A tyrosine lay at the heart of the site on this PadR family transcriptional regulator, with side chains from two helices of an 86-residue minibinder gathered around its ring. All structures and binding effects described here were predicted by computation, and none was measured at the bench.

Target sequence: MDDYKSDIQKDYSEVVRNNLIINHYVKGMSRFLILWIVKYNGSIHGYGILKELDKFFSTFIKEQSLKKSNPSNIYPILNKMEESGILVSELRIENNKKIKYFKITPDGEYLLEYIYSRFDVIHNNPQWKLLFEDMDKMI

Starting binder sequence: MFFFLLPIIALLSSSSSDDDGDDEKKKEKKKFAIKFIVFFVVFKFVLDGDEEEAKKVIKALKKLVDDDDKKYVDENYEEFKELFGV

That tyrosine, target Tyr25, met binder Phe4 and Ile8 from helix 1 and Phe36 and Phe40 from helix 2. Helix 2 spanned the site, from target Gln127 at one end to target Arg31 at the other. Helix 3 covered target Ile21, and helix 4 reached target Leu111 and Tyr114. Each candidate was made from, and compared with, the best design so far, called the reference.

K29M, early in helix 2, scored above the starting design. Binder Lys29 had rested against target Gln127, whereas the methionine lay against target Trp128. A flexible, uncharged side chain suits an indole ring, which may explain the gain, although binder Ala10 lost its own contact with Trp128 and binder Leu6 left target Met135. K29M was carried forward.

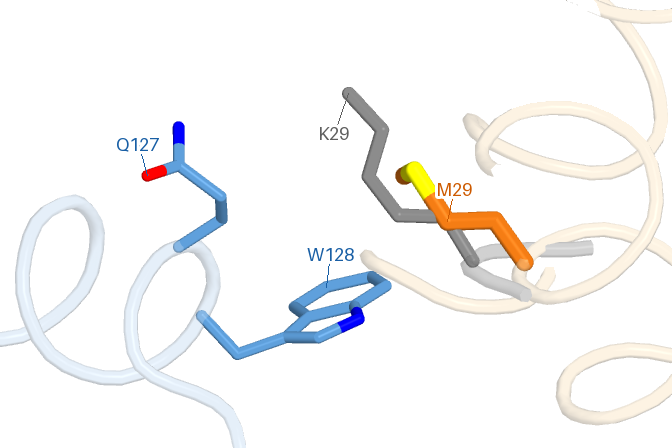
K29M beside target Gln127 and Trp128, with the old side chain in gray, the new one in orange and target residues in blue. In every panel, a dashed line is a polar contact in that particular model; the text follows the consensus of the predictions, so the two can differ.

K25L scored about level with the reference. Binder Lys25, a turn earlier in helix 2, had no lasting contact with the target, and the leucine reached target Gln127. Touching a polar side chain at the rim probably buried too little nonpolar surface to matter, and Lys25 stayed.

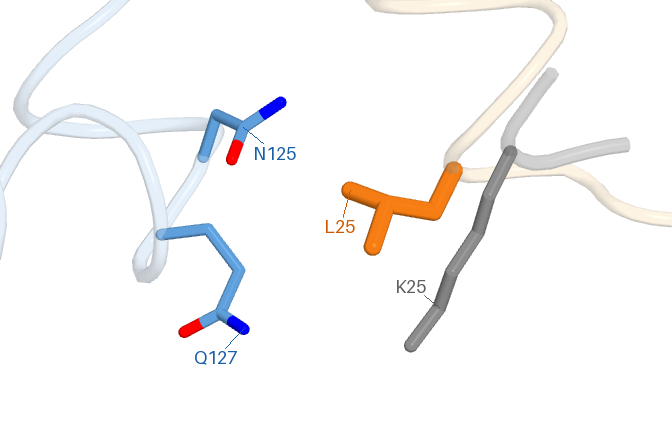
K25L with target Asn125 and Gln127.

F2R+F80M+L83K underperformed in silico. In the reference, binder Phe2 on helix 1 lay against target Thr59 and Phe60. On helix 4, binder Phe80 grazed target Tyr114 and Arg118, and binder Leu83 leaned on Tyr114. The candidate could not be placed reliably, so its contacts were unknown. Trading hydrophobic contacts for positive charges was a plausible cost, but no single mutation could be blamed.

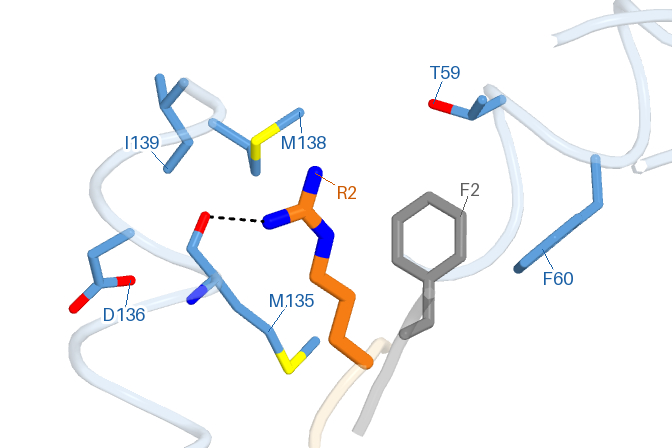
F2R with target Thr59, Phe60 and Met135.

F4Y was predicted to bind worse. Binder Phe4, on helix 1, nestled among target Val26, Met29, Phe57 and Phe60. The tyrosine kept the backbone hydrogen bond to target Tyr25, but of that cluster it retained only Met29. The hydroxyl was probably unwelcome in such oily surroundings, and a regained contact between binder Leu6 and target Met135 did not make up the difference.

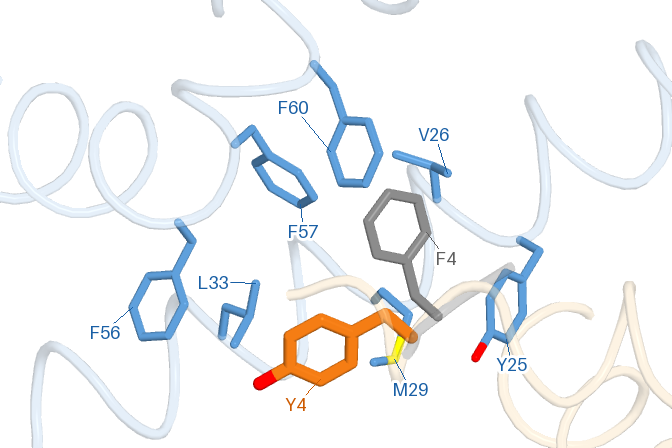
F4Y among target Tyr25, Val26, Met29, Phe57 and Phe60.

E28Q made no appreciable difference to the score and was not kept. Neither glutamate nor glutamine at this helix 2 position engaged the target consistently, so removing the charge apparently had little bearing on the interface.

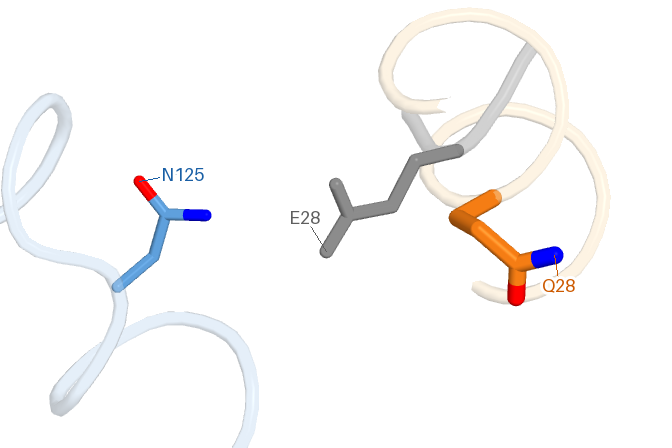
E28Q with target Asn125.

With M29V, predicted binding stayed about the same. Valine met target Trp128 just as the binder's methionine had, and binder Leu6 picked up target Met135. This helix 2 position seemed to accept a short nonpolar side chain as readily as a long one. The reference kept its methionine.

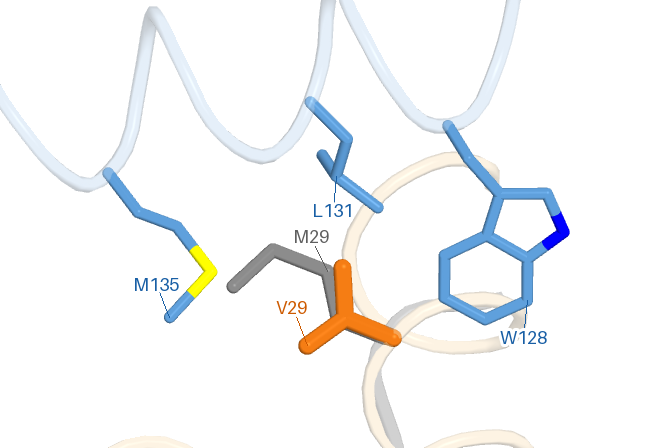
M29V near target Trp128, Leu131 and Met135, with the old binder laid onto the new pose.

P7W, in helix 1, was inferior by the score. Binder Pro7 had only brushed target Tyr25, and the tryptophan version gave no dependable model of the complex. The indole may have been too bulky for the space, or the proline may have helped shape the helix, but there were no new contacts to settle the question.

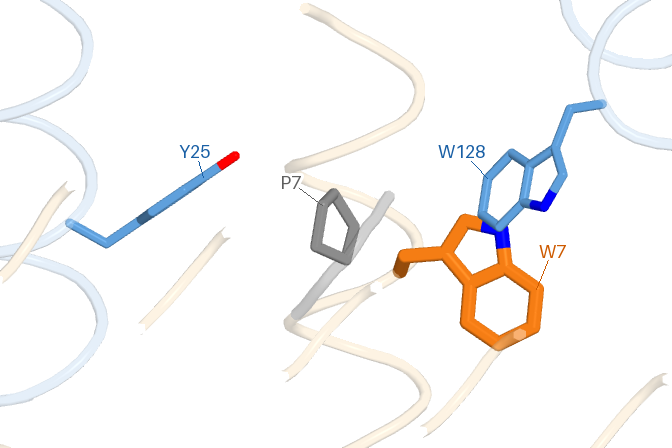
P7W laid onto the earlier design's pose, with target Tyr25 and Trp128.

F40Y+F80L+L83R scored far below the reference. Binder Phe40 had sat in the middle of helix 2 against target Tyr25, Gly28, Met29 and Phe32. On helix 4, binder Leu83 had met target Tyr114, while Phe80 skimmed that ring and target Arg118. The candidate's position on the target was uncertain. A glycine lets a ring come very close to a helix, so an added hydroxyl may have found no room, although the helix 4 mutations could also have been responsible.

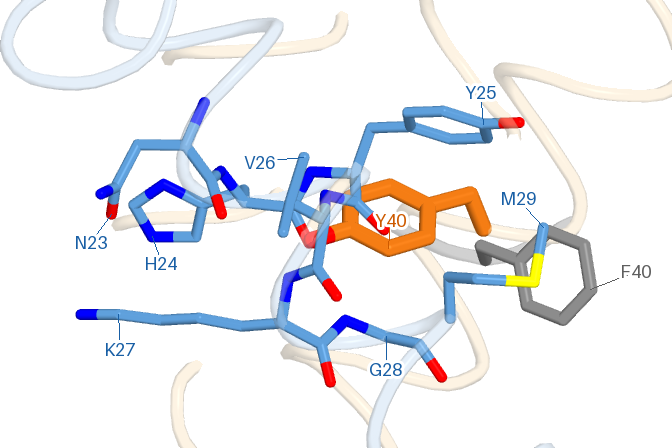
F40Y laid onto the earlier design's pose, with target Tyr25, Gly28 and Met29.

L47H was predicted to bind far worse. Binder Leu47, late in helix 2, had lain against target Met81 and Arg31, and no trustworthy placement emerged with histidine. Leucine suits both a methionine and the aliphatic stem of an arginine, whereas a polar imidazole would probably be costly to bury there.

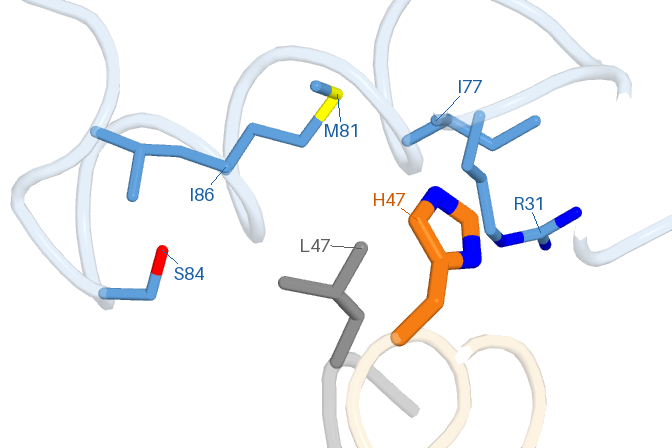
L47H laid onto the earlier design's pose, with target Arg31, Met81 and Ile86.

K44E outperformed the reference in silico. Binder Lys44, on helix 2, had been surrounded by target His24, Lys27 and Arg31, a basic patch. Glutamate kept all of those neighbors and added a hydrogen bond to His24, and binder Glu53 on helix 3 formed one to the same histidine. Better charge matching and the new bonds were the likely reasons. K44E joined K29M in the reference.

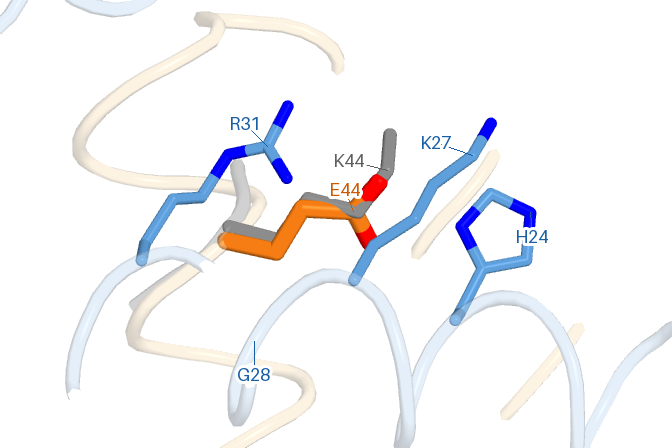
K44E with target His24, Lys27 and Arg31.

E44D was far inferior by the score. Aspartate preserved the hydrogen bond to target His24 and the contact with Lys27, and even formed a salt bridge with target Arg31, but it no longer packed against His24 or Arg31. Farther off, binder Phe32 exchanged target Trp128 for Arg118. The extra methylene of glutamate seemed to provide a fit that charge alone could not replace.

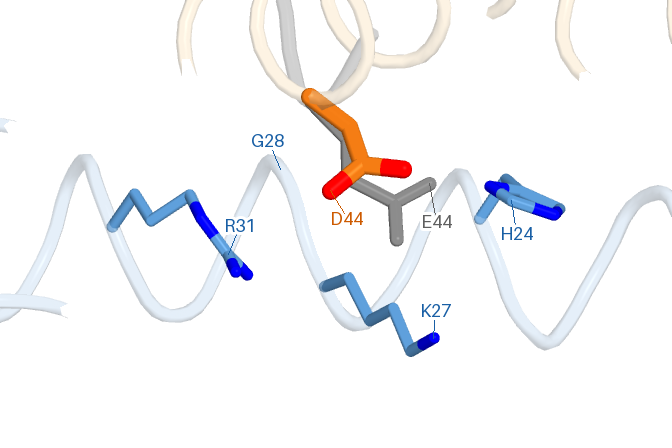
E44D with target His24, Lys27, Gly28 and Arg31.

F4Y+M29F+F40Y underperformed by a wide margin in silico. Binder Phe4 and Phe40 had occupied their hydrophobic clusters, both bordering target Met29, while the binder's own Met29 touched target Gln127 in this reference. The new complex could not be modeled with confidence. F4Y had already been unfavorable alone, and F40Y had now appeared in two large losses, but neither it nor M29F was tested separately.

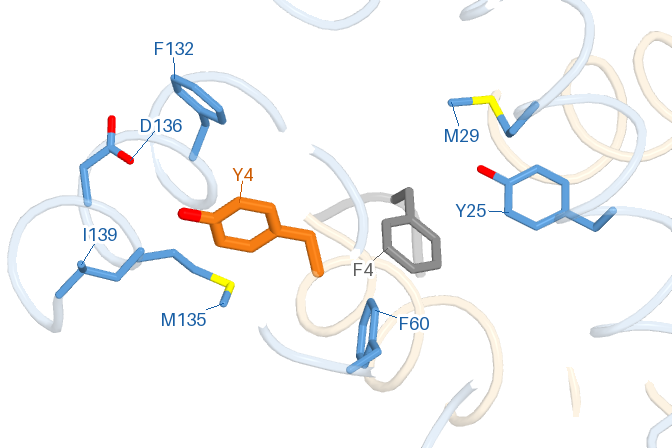
F4Y laid onto the earlier design's pose, with target Tyr25, Met29 and Phe60.

L83F, on helix 4, was predicted to bind better. Leucine had reached only target Tyr114, while phenylalanine spread across target Tyr110, Leu111 and Tyr114. The larger ring presumably filled this aromatic ledge more completely. Contacts also appeared elsewhere, between binder Ile37 and target Tyr25 and from binder Ala60 and Lys63 to target Arg17. The reference became K29M+K44E+L83F.

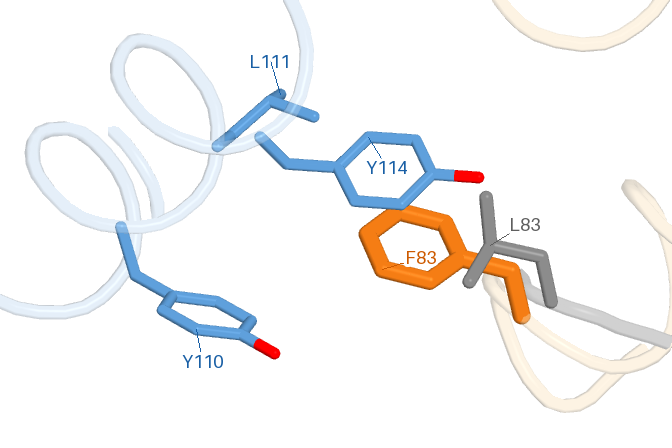
L83F with target Tyr110, Leu111 and Tyr114.

F32K left the score essentially unchanged and was set aside. Binder Phe32, on helix 2, had touched target Phe119 and Val121, and lysine held on to Val121 alone. Other contacts shifted both ways: binder Pro7 gained target Tyr25 as Ile37 lost it, and binder Phe36 gained target Val121 while Lys35 lost target Phe119. An aromatic ring appeared dispensable here.

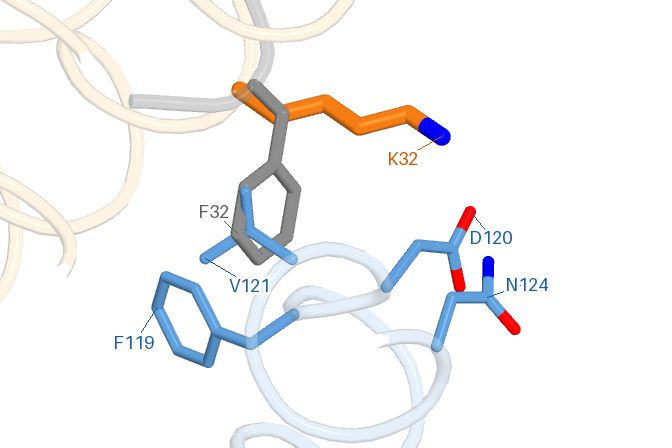
F32K with target Phe119, Asp120 and Val121.

F32W scored on a par with the reference. Tryptophan lay on target Val121 and Ile122 instead of Phe119 and Val121. Target Phe119 also lost binder Lys35 and Phe39 but gained binder Phe3. The bigger ring seemed to redistribute the packing without improving it, and the candidate was not adopted.

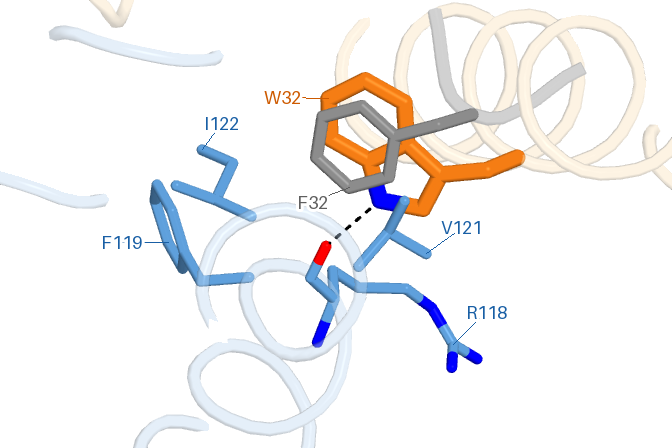
F32W with target Phe119, Val121 and Ile122.

For M1E, predicted binding was much the same as before. Binder Met1, in the loop at the start of the chain, had no stable partner, whereas glutamate touched target Thr59 and Phe60. Contacts made by a loose terminus were probably worth little, and Met1 remained.

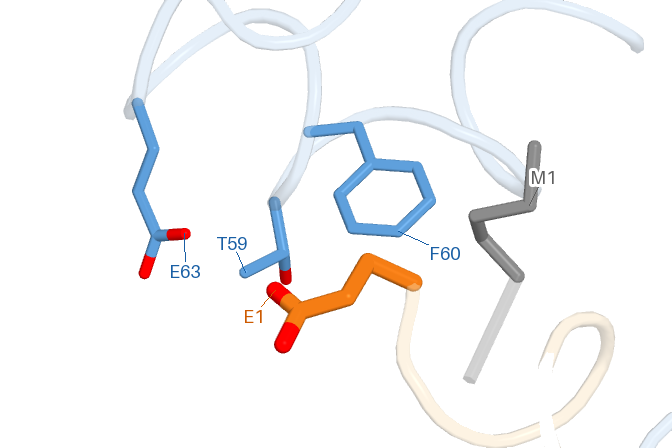
M1E near target Thr59, Phe60 and Glu63, with the old binder laid onto the new pose.

E44D, now made in the design carrying L83F, scored below the reference. Aspartate again kept the hydrogen bond to target His24 and gained a salt bridge to target Arg31, while giving up glutamate's packing against both. Seeing the same exchange in a second background strengthened the inference that side-chain length mattered here.

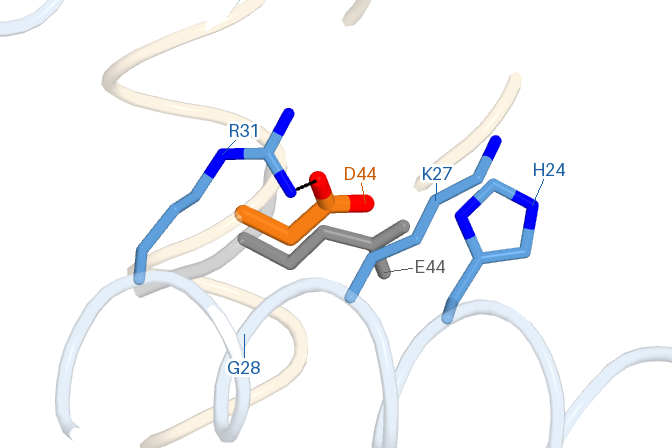
E44D among target His24, Lys27 and Arg31.

L12F+F32W+K35E was superior by the score. On helix 1, binder Leu12 had made no persistent contact, and phenylalanine reached target Asn18. On helix 2, binder Trp32 again took up target Val121 and Ile122 and left Phe119. Binder Lys35 had touched target Phe119 with its charge close to target Arg118, and glutamate replaced that like-charge pairing with a salt bridge. Binder Phe80 also settled against Arg118, while binder Leu64 lost target Ile21. The charge reversal was an appealing explanation, since F32W alone had been neutral, but its share could not be separated from that of L12F or of the combination. All three mutations were kept.

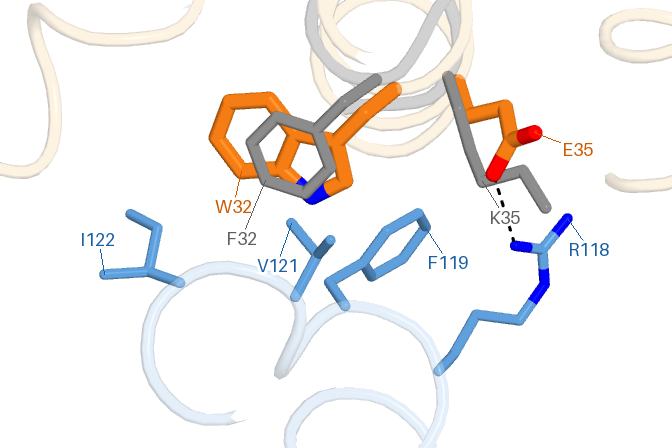
F32W and K35E with target Arg118, Phe119, Val121 and Ile122.

L6I performed about as well as the reference in silico. Binder Leu6, on helix 1, had touched target Trp128. Isoleucine added target Phe132, and binder Phe2 regained target Thr59 and Phe60. The extra contacts brought no evident benefit, suggesting that either aliphatic shape would serve, and Leu6 was retained.

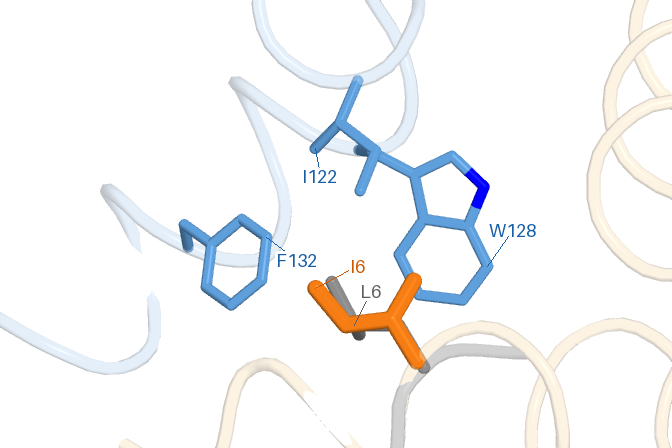
L6I with target Ile122, Trp128 and Phe132.

The best design overall was L12F+K29M+F32W+K35E+K44E+L83F. It scored far above the starting design, and its interface was predicted with confidence.

Final binder sequence: MFFFLLPIIALFSSSSSDDDGDDEKKKEMKKWAIEFIVFFVVFEFVLDGDEEEAKKVIKALKKLVDDDDKKYVDENYEEFKEFFGV

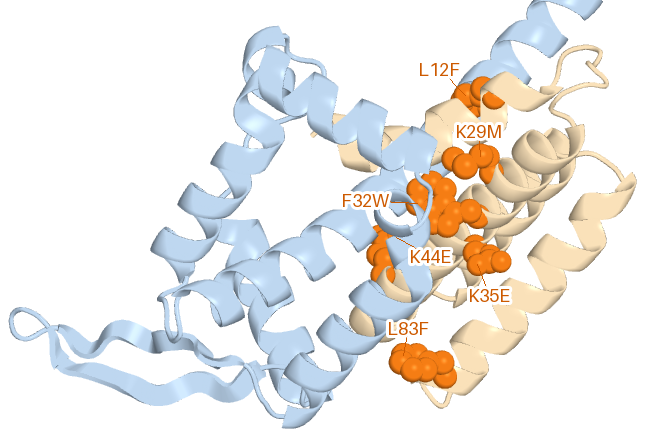
The whole final complex, with the target in pale blue, the binder in pale orange and the side chains that differ from the start as orange spheres.

Taken together, the predictions favored a hydrophobic core on this target, with acidic side chains facing its basic patches. In the core, binder Phe4 lay against target Met29, Phe57 and Phe60, binder Phe40 against target Tyr25, Gly28 and Phe32, and binder Leu47 against target Arg31 and Met81. Binder Phe36, Phe39 and Phe43 completed that surface but were never varied. Toward the edges, the predictions preferred phenylalanine to leucine at binder position 83, beside target Tyr110 and Tyr114, and a nonpolar methionine or valine at binder position 29, beside target Trp128.

Among the charged positions, the clearest preference was for glutamate at binder position 44, facing target His24, Lys27 and Arg31. The best design also paired binder Asp48 with target Arg31, and binder Glu35 and Glu79 with target Arg118, although none of those salt bridges was tested alone. Binder positions 1, 6, 25, 28 and 32 tolerated the substitutions tried. The predictions argued against a hydroxyl on the ring at binder position 4, tryptophan at 7, histidine at 47, and either lysine or the shorter aspartate at 44. Tyrosine at 40 and positive charges at 2 and 83 also looked best avoided, on the weaker evidence of candidates that carried several mutations at once.